# Side-chain substitutions in a nanobody against a sulfurtransferase

The target is a sulfurtransferase from Gammaproteobacteria: MTAPFWDLARLDRSRFDPGLFDPEGFLRDPGLWTPALADEMARCLDLNTGAGLSPAHREVLAGCRDFYSRYQRMPTTRAFVKHLGQTLGEPHGSSAALMALFPDTPMRLVALCAGLPKPPNCF

The starting nanobody, numbered sequentially along the chain: QVQLVESGGGLVQAGGSLRLSCAASGRTFYIQGYGWFRQAPGKEREIVGAIIDRDGRTYYADSVRGRVTISRDYAQNTVYLQMNSLKPEDTAVYYCAASYGFGIRGLRGADGFDYWGQGTQVTVSS

The two are predicted to dock like this:
Amino acid sequence: MTAPFWDLARLDRSRFDPGLFDPEGFLRDPGLWTPALADEMARCLDLNTGAGLSPAHREVLAGCRDFYSRYQRMPTTRAFVKHLGQTLGEPHGSSAALMALFPDTPMRLVALCAGLPKPPNCF
Amino acid sequence: QVQLVESGGGLVQAGGSLRLSCAASGRTFYIQGYGWFRQAPGKEREIVGAIIDRDGRTYYADSVRGRVTISRDYAQNTVYLQMNSLKPEDTAVYYCAASYGFGIRGLRGADGFDYWGQGTQVTVSS
């Protein structure tokens, strides 16, 4: 079951305009993304049991933004892990490595934190 | 991890020119843009300009109207800030910054940048 709008209700409205996000929490304009937005999304999602984005998480987010900037579309999980492996090296190119950082629905969590559109076939 | 090292700062006479360089190293493959900032004593850090790496589009702050140019050397992985017609109010520490964001509007403030250099001092004498 997809998380309800409560994650967006946790948004610090003194720092972030809720109008920047669609009803599901995805940033409407990827060009407005900042590292601070990524940190806030991770906080709202209680990512990493509340510890937020580690350097490894940030590399994955950067990889997804790189893919999106090159191909002008969101990757499938398979395409994304392949991209990570090709750009960061083989240990990063596995679904297991991705799931360790972004559990359950990795592409959805990555897209939310990276300020990118909803991934294909994401429920 | 990305490292940024600025160079080219120093003392210059008013009306003169100076070119700052920013050498980028480390895992720069994912960087989408670069910016130049400056901070004068007692003032907040302010943007000078930014460049989107993919298409070369630039942004320049009004305070430097027509006097600066940001450019890239992809072979040397270096970003330049060319400053002309320098004035004493241009005296500041100049910082290079790098971003994973690819929208020029998201690169207009310090919070749009992921990595920062140590800064290089520019002093413009009258």
């Amino acid at each position: 079951m997809t998380a309800p709008f409560w994650d967006l209700a946790r948004l610090d409205r003194s720092r972030f305009d809720p109008g920047l996000f669609d009803p599901e929490g995805f940033l409407r304009d990827p060009g407005l993304w900042t590292p601070a937005l990524a940190d806030e999304m991770a906080r709202c999602l209680d990512l990493n049991t509340g510890a937020g984005l580690s350097p490894a998480h940030r590399e994955v987010l950067a990889g997804c933004r790189d893919f999106y900037s090159r191909y002008q579309r969101m990757p499938t999980t398979r395409a994304f892990v392949k991209h990570l492996g090709q750009t960061l090296g083989e240990p990063h190119g596995s679904s297991a490595a991705l799931m360790a950082l972004f559990p359950d629905t990795p592409m959805r969590l990555v897209a939310l934190c990276a300020g990118l559109p909803k991934p294909p076939n994401c429920f | 991890q990305v490292q940024l090292v600025e160079s080219g700062g120093g003392l210059v006479q008013a009306g003169g020119s100076l070119r700052l360089s920013c050498a980028a190293s480390g895992r720069t493959f994912y960087i989408q843009g670069y910016g130049w900032f400056r901070q004068a004593p007692g003032k907040e850090r302010e943007i000078v300009g930014a460049i989107i790496d993919r298409d070369g589009r630039t942004y320049y702050a009004d305070s430097v109207r027509g006097r600066v140019t940001i450019s890239r050397d992809y072979a040397q992985n270096t970003v330049y800030l060319q400053m002309n017609s320098l004035k004493p109010e241009d005296t500041a520490v100049y910082y290079c910054a790098a971003s994973y964001g690819f929208g020029i509007r998201g690169l207009r403030g310090a919070d749009g940048f992921d990595y920062w250099g140590q800064g290089t001092q520019v002093t413009v004498s009258s």

All structures and outcomes here are computed predictions, plausible but never checked by measurement.

## Step 1: Arg27→Leu

The predicted call on Arg27→Leu is strongly unfavorable against the starting design, our reference. In CDR1, Arg27 forms a salt bridge with target Glu59 and rests against target Leu88. Leucine cannot pair with a carboxylate, which probably explains why the model finds no reliable binding mode.

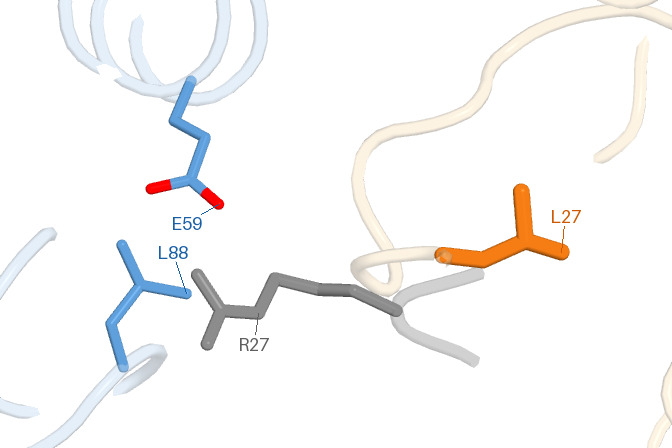
Arg27→Leu near Glu59 and Leu88, with the old side chain gray, the new one orange and target residues blue. Each close-up shows one of several predicted models, with close polar atoms joined by dashes; the description keeps to bonds found in a majority of the models.

## Step 2: Tyr30→Phe, Tyr100→Leu, Phe102→Ser

These substitutions shift predicted binding sharply downward, leaving the placement uncertain. In CDR1, Tyr30 lies against the target's helical Ala62, Gly63, Asp66, Thr87 and Leu88, and hydrogen-bonds to Thr87. In CDR3, Tyr100 covers target Trp33 and Ala62, while Phe102 meets target Pro30, Arg65, Tyr68 and Leu116. A hydroxyl and two rings go at once, so the blame cannot be assigned.

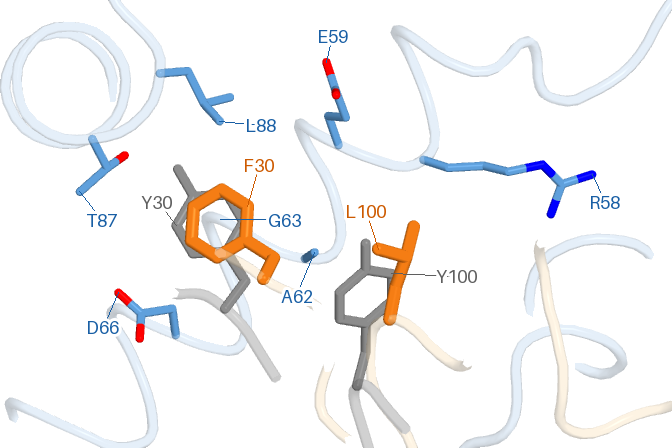
Tyr30→Phe and Tyr100→Leu, with target residues including Ala62, Asp66 and Thr87.

## Step 3: Tyr30→Ser, Gln32→Lys, Phe102→Tyr

Modelled binding after this trio is much weaker, with no dependable pose. Serine gives up Tyr30's broad contact, lysine may not reproduce Gln32's hydrogen bond to target Ser69, and position 102 gains a hydroxyl beside partly nonpolar neighbors. Any of these could matter.

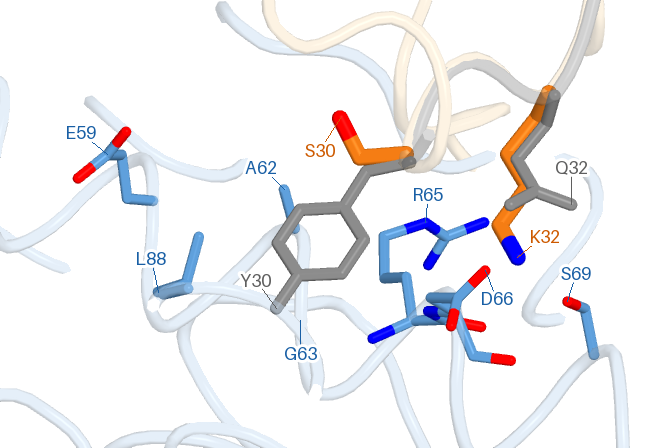
Tyr30→Ser and Gln32→Lys, laid onto the earlier design's pose, near target Ala62, Asp66 and Ser69.

## Step 4: Tyr30→Ser, Gly101→Met, Gly112→Leu

Introducing these greatly lowers predicted affinity, and the pose is unresolved. Besides the loss of Tyr30's ring, two CDR3 glycines gain bulk. Gly101 only grazes target Trp33 and Arg65, and Gly112 target Thr34 and Pro35, but both may help the loop bend.

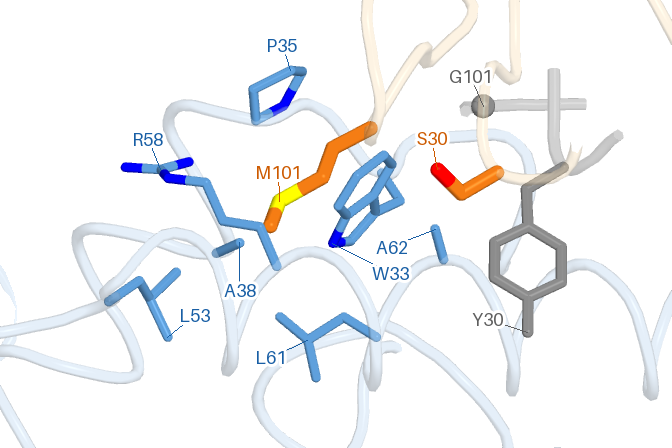
Tyr30→Ser and Gly101→Met, with target residues including Trp33, Leu61 and Ala62.

## Step 5: Arg27→Asn, Tyr100→Met, Phe102→Gln

This variant is predicted to fall far short of the reference, and cannot be placed reliably. It removes the charge facing target Glu59 and both CDR3 rings that lie around target Trp33 and Tyr68, so several losses may be adding up.

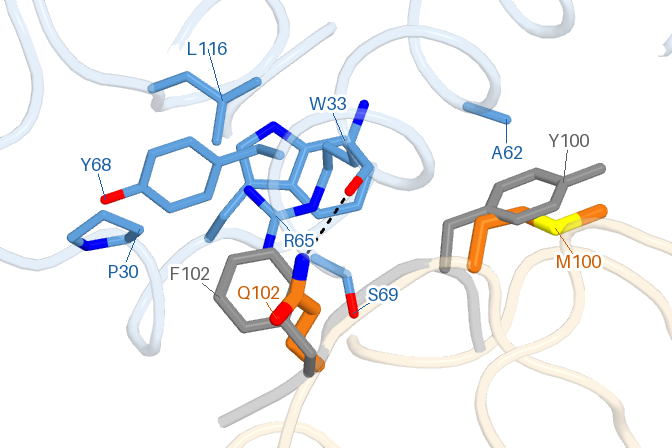
Phe102→Gln and Tyr100→Met near target Trp33, Arg65 and Tyr68.

## Step 6: Asp111→Ser

The computed verdict on Asp111→Ser is unfavorable, with an uncertain pose. Asp111, in CDR3, only skims target Thr34, Pro35 and Ala36, so its contacts do not explain the loss.

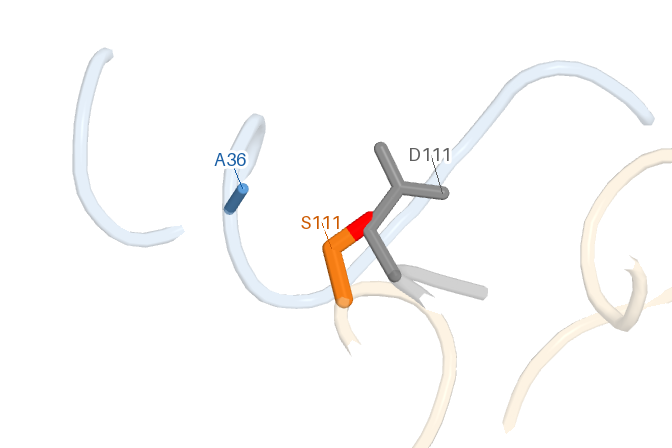
Asp111→Ser beside target Ala36.

## Step 7: Phe102→Gln

Placed alone in the reference, Phe102→Gln moves predicted binding down and leaves no trustworthy pose. A polar amide is presumably a poor replacement for a ring against target Pro30, Tyr68 and Leu116. The drop is smaller than in step 5, suggesting the other substitutions there added damage.

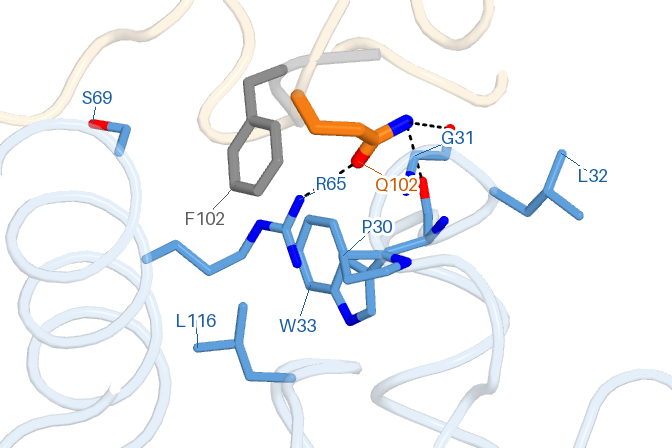
Phe102→Gln, with target residues including Pro30, Arg65 and Leu116.

## Step 8: Phe29→Tyr, Tyr30→Phe, Gly103→Arg

Binding after these substitutions is expected to be weaker, and the pose is in doubt. Phe29, which leans on target Asp66, Arg70 and Thr87, gains a hydroxyl, while Tyr30 loses the one suited to bonding with Thr87. Arginine also adds bulk and charge near target Gly31. Their effects cannot be separated.

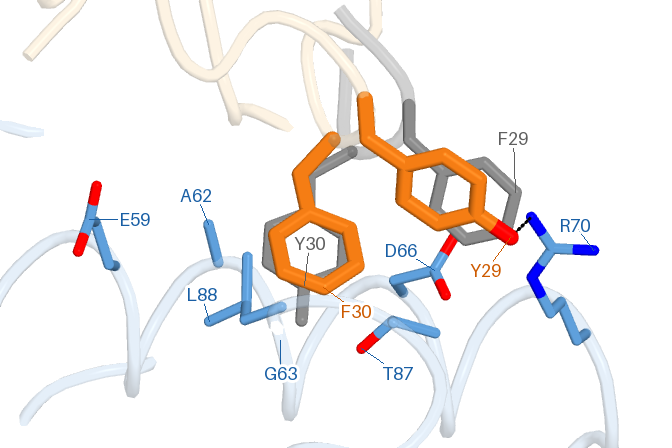
Tyr30→Phe and Phe29→Tyr near target Asp66, Arg70 and Thr87.

## Step 9: Phe29→Thr

Introducing Phe29→Thr leaves predicted affinity about the same, and it is not kept. Threonine still touches target Thr87 but gives up Asp66 and Arg70. Apparently the ring gains little from those charged neighbors.

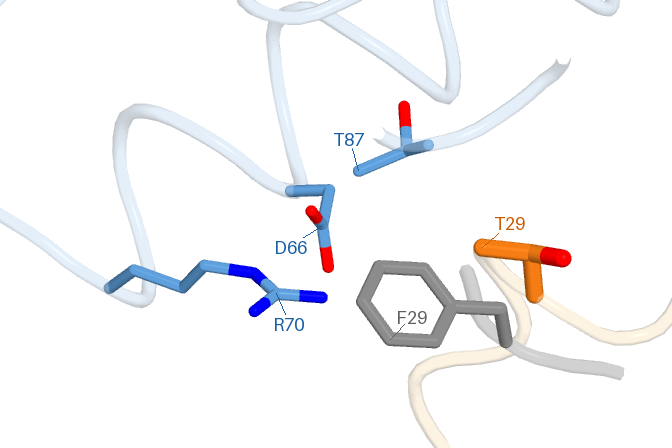
Phe29→Thr with target Asp66, Arg70 and Thr87.

## Step 10: Asp114→Ser

The binder carrying Asp114→Ser outperforms the reference in predicted binding and replaces it. In CDR3, Asp114 presses against target Pro35, whereas serine only brushes it. A carboxylate gets no compensation from a nonpolar proline ring, so removing it may reduce the cost of shedding water.

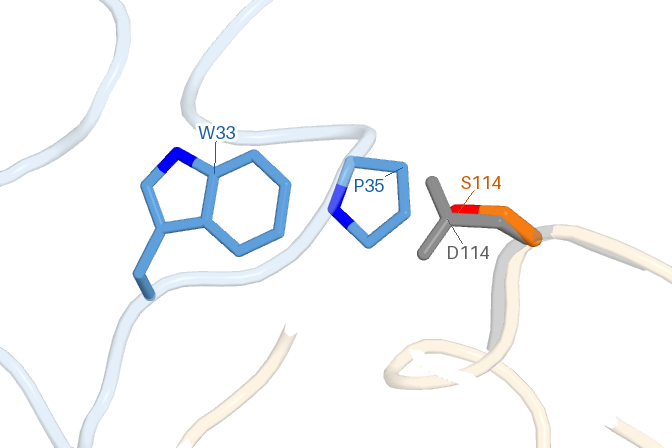
Asp114→Ser near target Trp33 and Pro35.

## Step 11: Arg27→Asn, Gly101→Pro, Phe113→Trp

The predicted call here is very unfavorable, with no settled pose. Losing the salt bridge to target Glu59 is one suspect. Proline also restricts the CDR3 backbone, and tryptophan enlarges a residue that hardly reaches target Pro35.

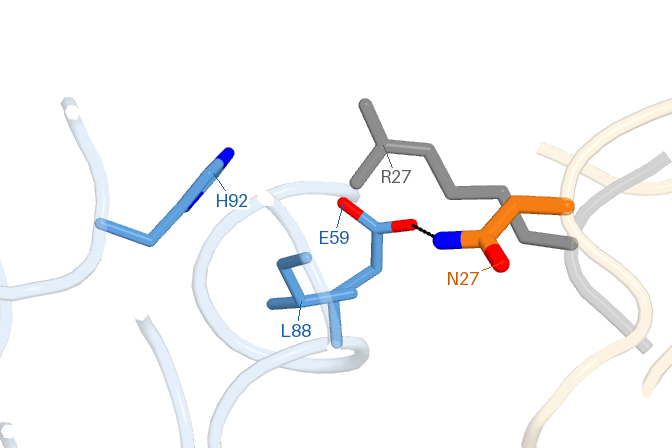
Arg27→Asn near target Glu59, Leu88 and His92.

## Step 12: Arg27→Leu

In the Ser114 reference, Arg27→Leu again shifts modelled binding steeply down and unsettles the pose. Nonpolar contact with target Leu88 seems unable to replace charge pairing with Glu59.

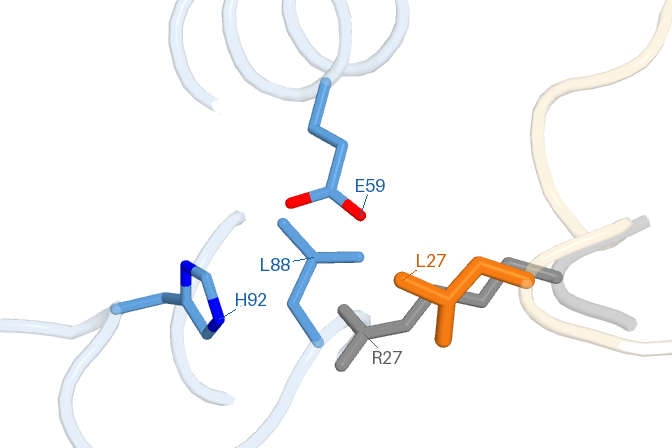
Arg27→Leu with target Glu59, Leu88 and His92.

## Step 13: Phe29→Arg, Gly103→Val, Gly106→Gln

Predicted binding after these substitutions is stronger, and all three enter the reference. Arg29 keeps the contact with target Thr87 and makes a salt bridge with Asp66, although it sits near the like-charged Arg70. Val103 settles against target Gly31, where glycine had no steady contact. Gln106 trades Gly106's backbone hydrogen bond with Gly31 for close contact there and a hydrogen bond to the backbone of target Trp33.

Meanwhile, Tyr100 loses its backbone hydrogen bond to target Arg65, and Phe102 leaves target Pro30. The new contacts seem to outweigh these losses, but no single substitution can take the credit.

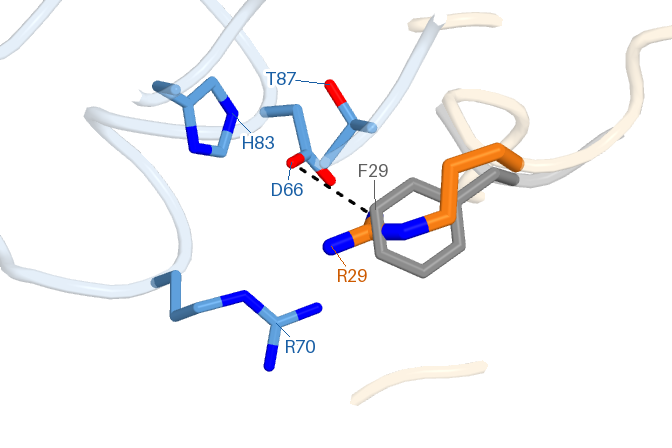
Phe29→Arg with target Asp66, Arg70, His83 and Thr87.

## Step 14: Arg29→Phe, Tyr30→Ile, Gln106→Ala

Introducing this set cuts predicted affinity heavily and leaves the placement unclear. The new side chains cannot supply the salt bridge to target Asp66 or the hydrogen bonds to target Thr87 and Trp33. Those combined losses are a plausible cause.

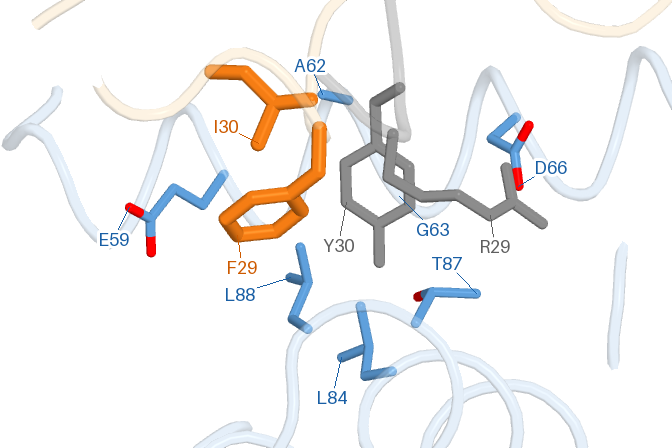
Tyr30→Ile and Arg29→Phe, with target residues including Asp66, Thr87 and Leu88.

## Step 15: Gly101→Asn

With Gly101→Asn, the binder is predicted to trail the reference badly. Where glycine just grazes target Arg65, asparagine hydrogen-bonds to it and touches Trp33. The binder's Gln32 also gains a hydrogen bond to target Asp66, but Gln106 loses its bond to the Trp33 backbone.

The added contacts do not explain the result. A side chain here may strain CDR3, which would also fit the methionine and proline variants, though those carry other substitutions.

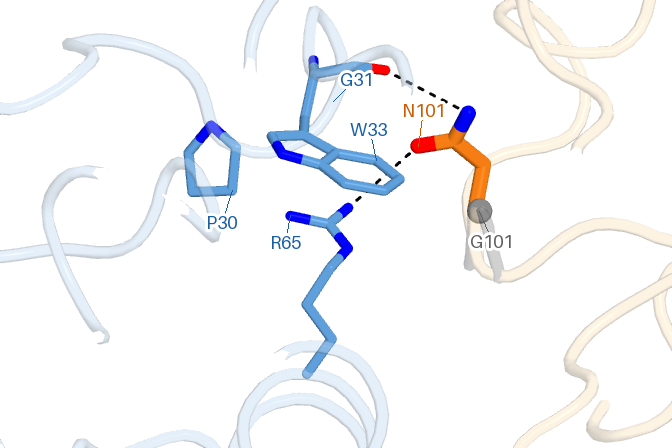
Gly101→Asn near target Pro30, Gly31, Trp33 and Arg65.

## Step 16: Phe113→Tyr

The computed verdict on Phe113→Tyr is favorable, and it joins the reference. Either ring makes only glancing contact with target Pro35. Elsewhere, Gln32 gains a hydrogen bond to target Asp66 and Tyr100 recovers its backbone bond to target Arg65. The benefit may be indirect, through how the loops sit.

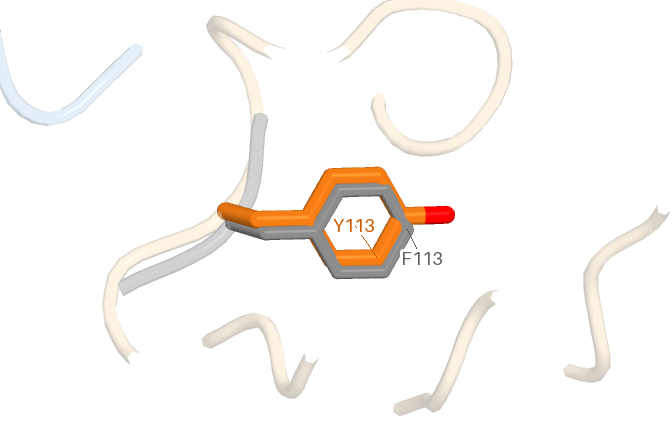
Phe113→Tyr, with no target residue close enough to be drawn.

## Step 17: Arg27→Glu, Tyr30→Ile, Arg105→Leu

Placed in the reference, these substitutions push predicted binding far down, without a credible pose. Glu27 would face the like-charged target Glu59, isoleucine lacks Tyr30's ring and hydroxyl, and Leu105 cannot keep the CDR3 salt bridge to target Asp29. Each is a reasonable suspect.

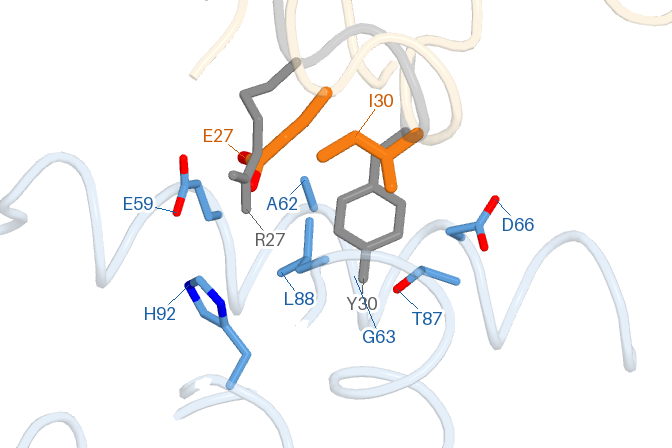
Tyr30→Ile and Arg27→Glu, with target residues including Glu59, Thr87 and Leu88.

## What this target wants from a binder

The best design carries Phe29→Arg, Gly103→Val, Gly106→Gln, Phe113→Tyr and Asp114→Ser. It is predicted to bind far better than the start, with a confidently modelled interface.

Its sequence: QVQLVESGGGLVQAGGSLRLSCAASGRTRYIQGYGWFRQAPGKEREIVGAIIDRDGRTYYADSVRGRVTISRDYAQNTVYLQMNSLKPEDTAVYYCAASYGFVIRQLRGADGYSYWGQGTQVTVSS

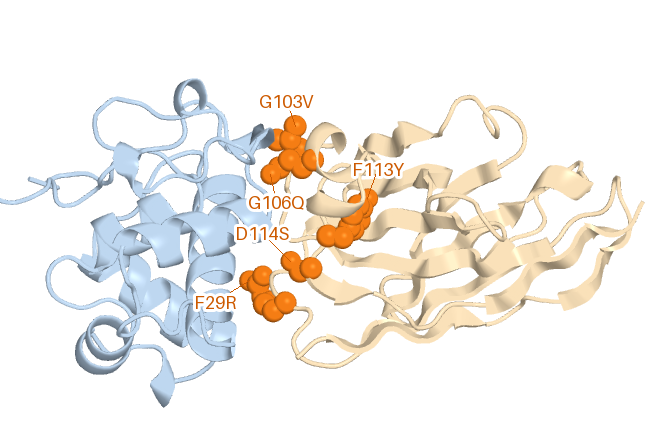
The final complex, with the target pale blue, the binder pale orange and side chains that differ from the start as orange spheres.

The predictions favor arginines facing the target's acidic residues: binder Arg27 with Glu59, Arg105 with Asp29, and both Arg29 and CDR2's Arg54 with Asp66. Arg27 has the clearest support, and Arg54 is never varied.

They also favor aromatic rings at binder positions 30, 100 and 102. Tyr30 spans the target's helical surface from Ala62 to Leu88, Tyr100 covers Trp33 and Ala62, and Phe102 meets Arg65, Tyr68, Ser69 and Leu116. Of these, only Phe102 is tested alone.

Around that core, the modelled interface uses binder Gln32 to hydrogen-bond to target Asp66 and Ser69, Val103 to cover target Gly31, and Gln106 to reach the backbone of target Pro30 and Trp33. Near target Pro35, the predictions prefer tyrosine at 113 and a small, neutral serine at 114.

The changes they argue against are removing the positive charge at binder position 27, replacing the central rings, adding a side chain at Gly101 and, for reasons the contacts leave open, trading Asp111 for serine.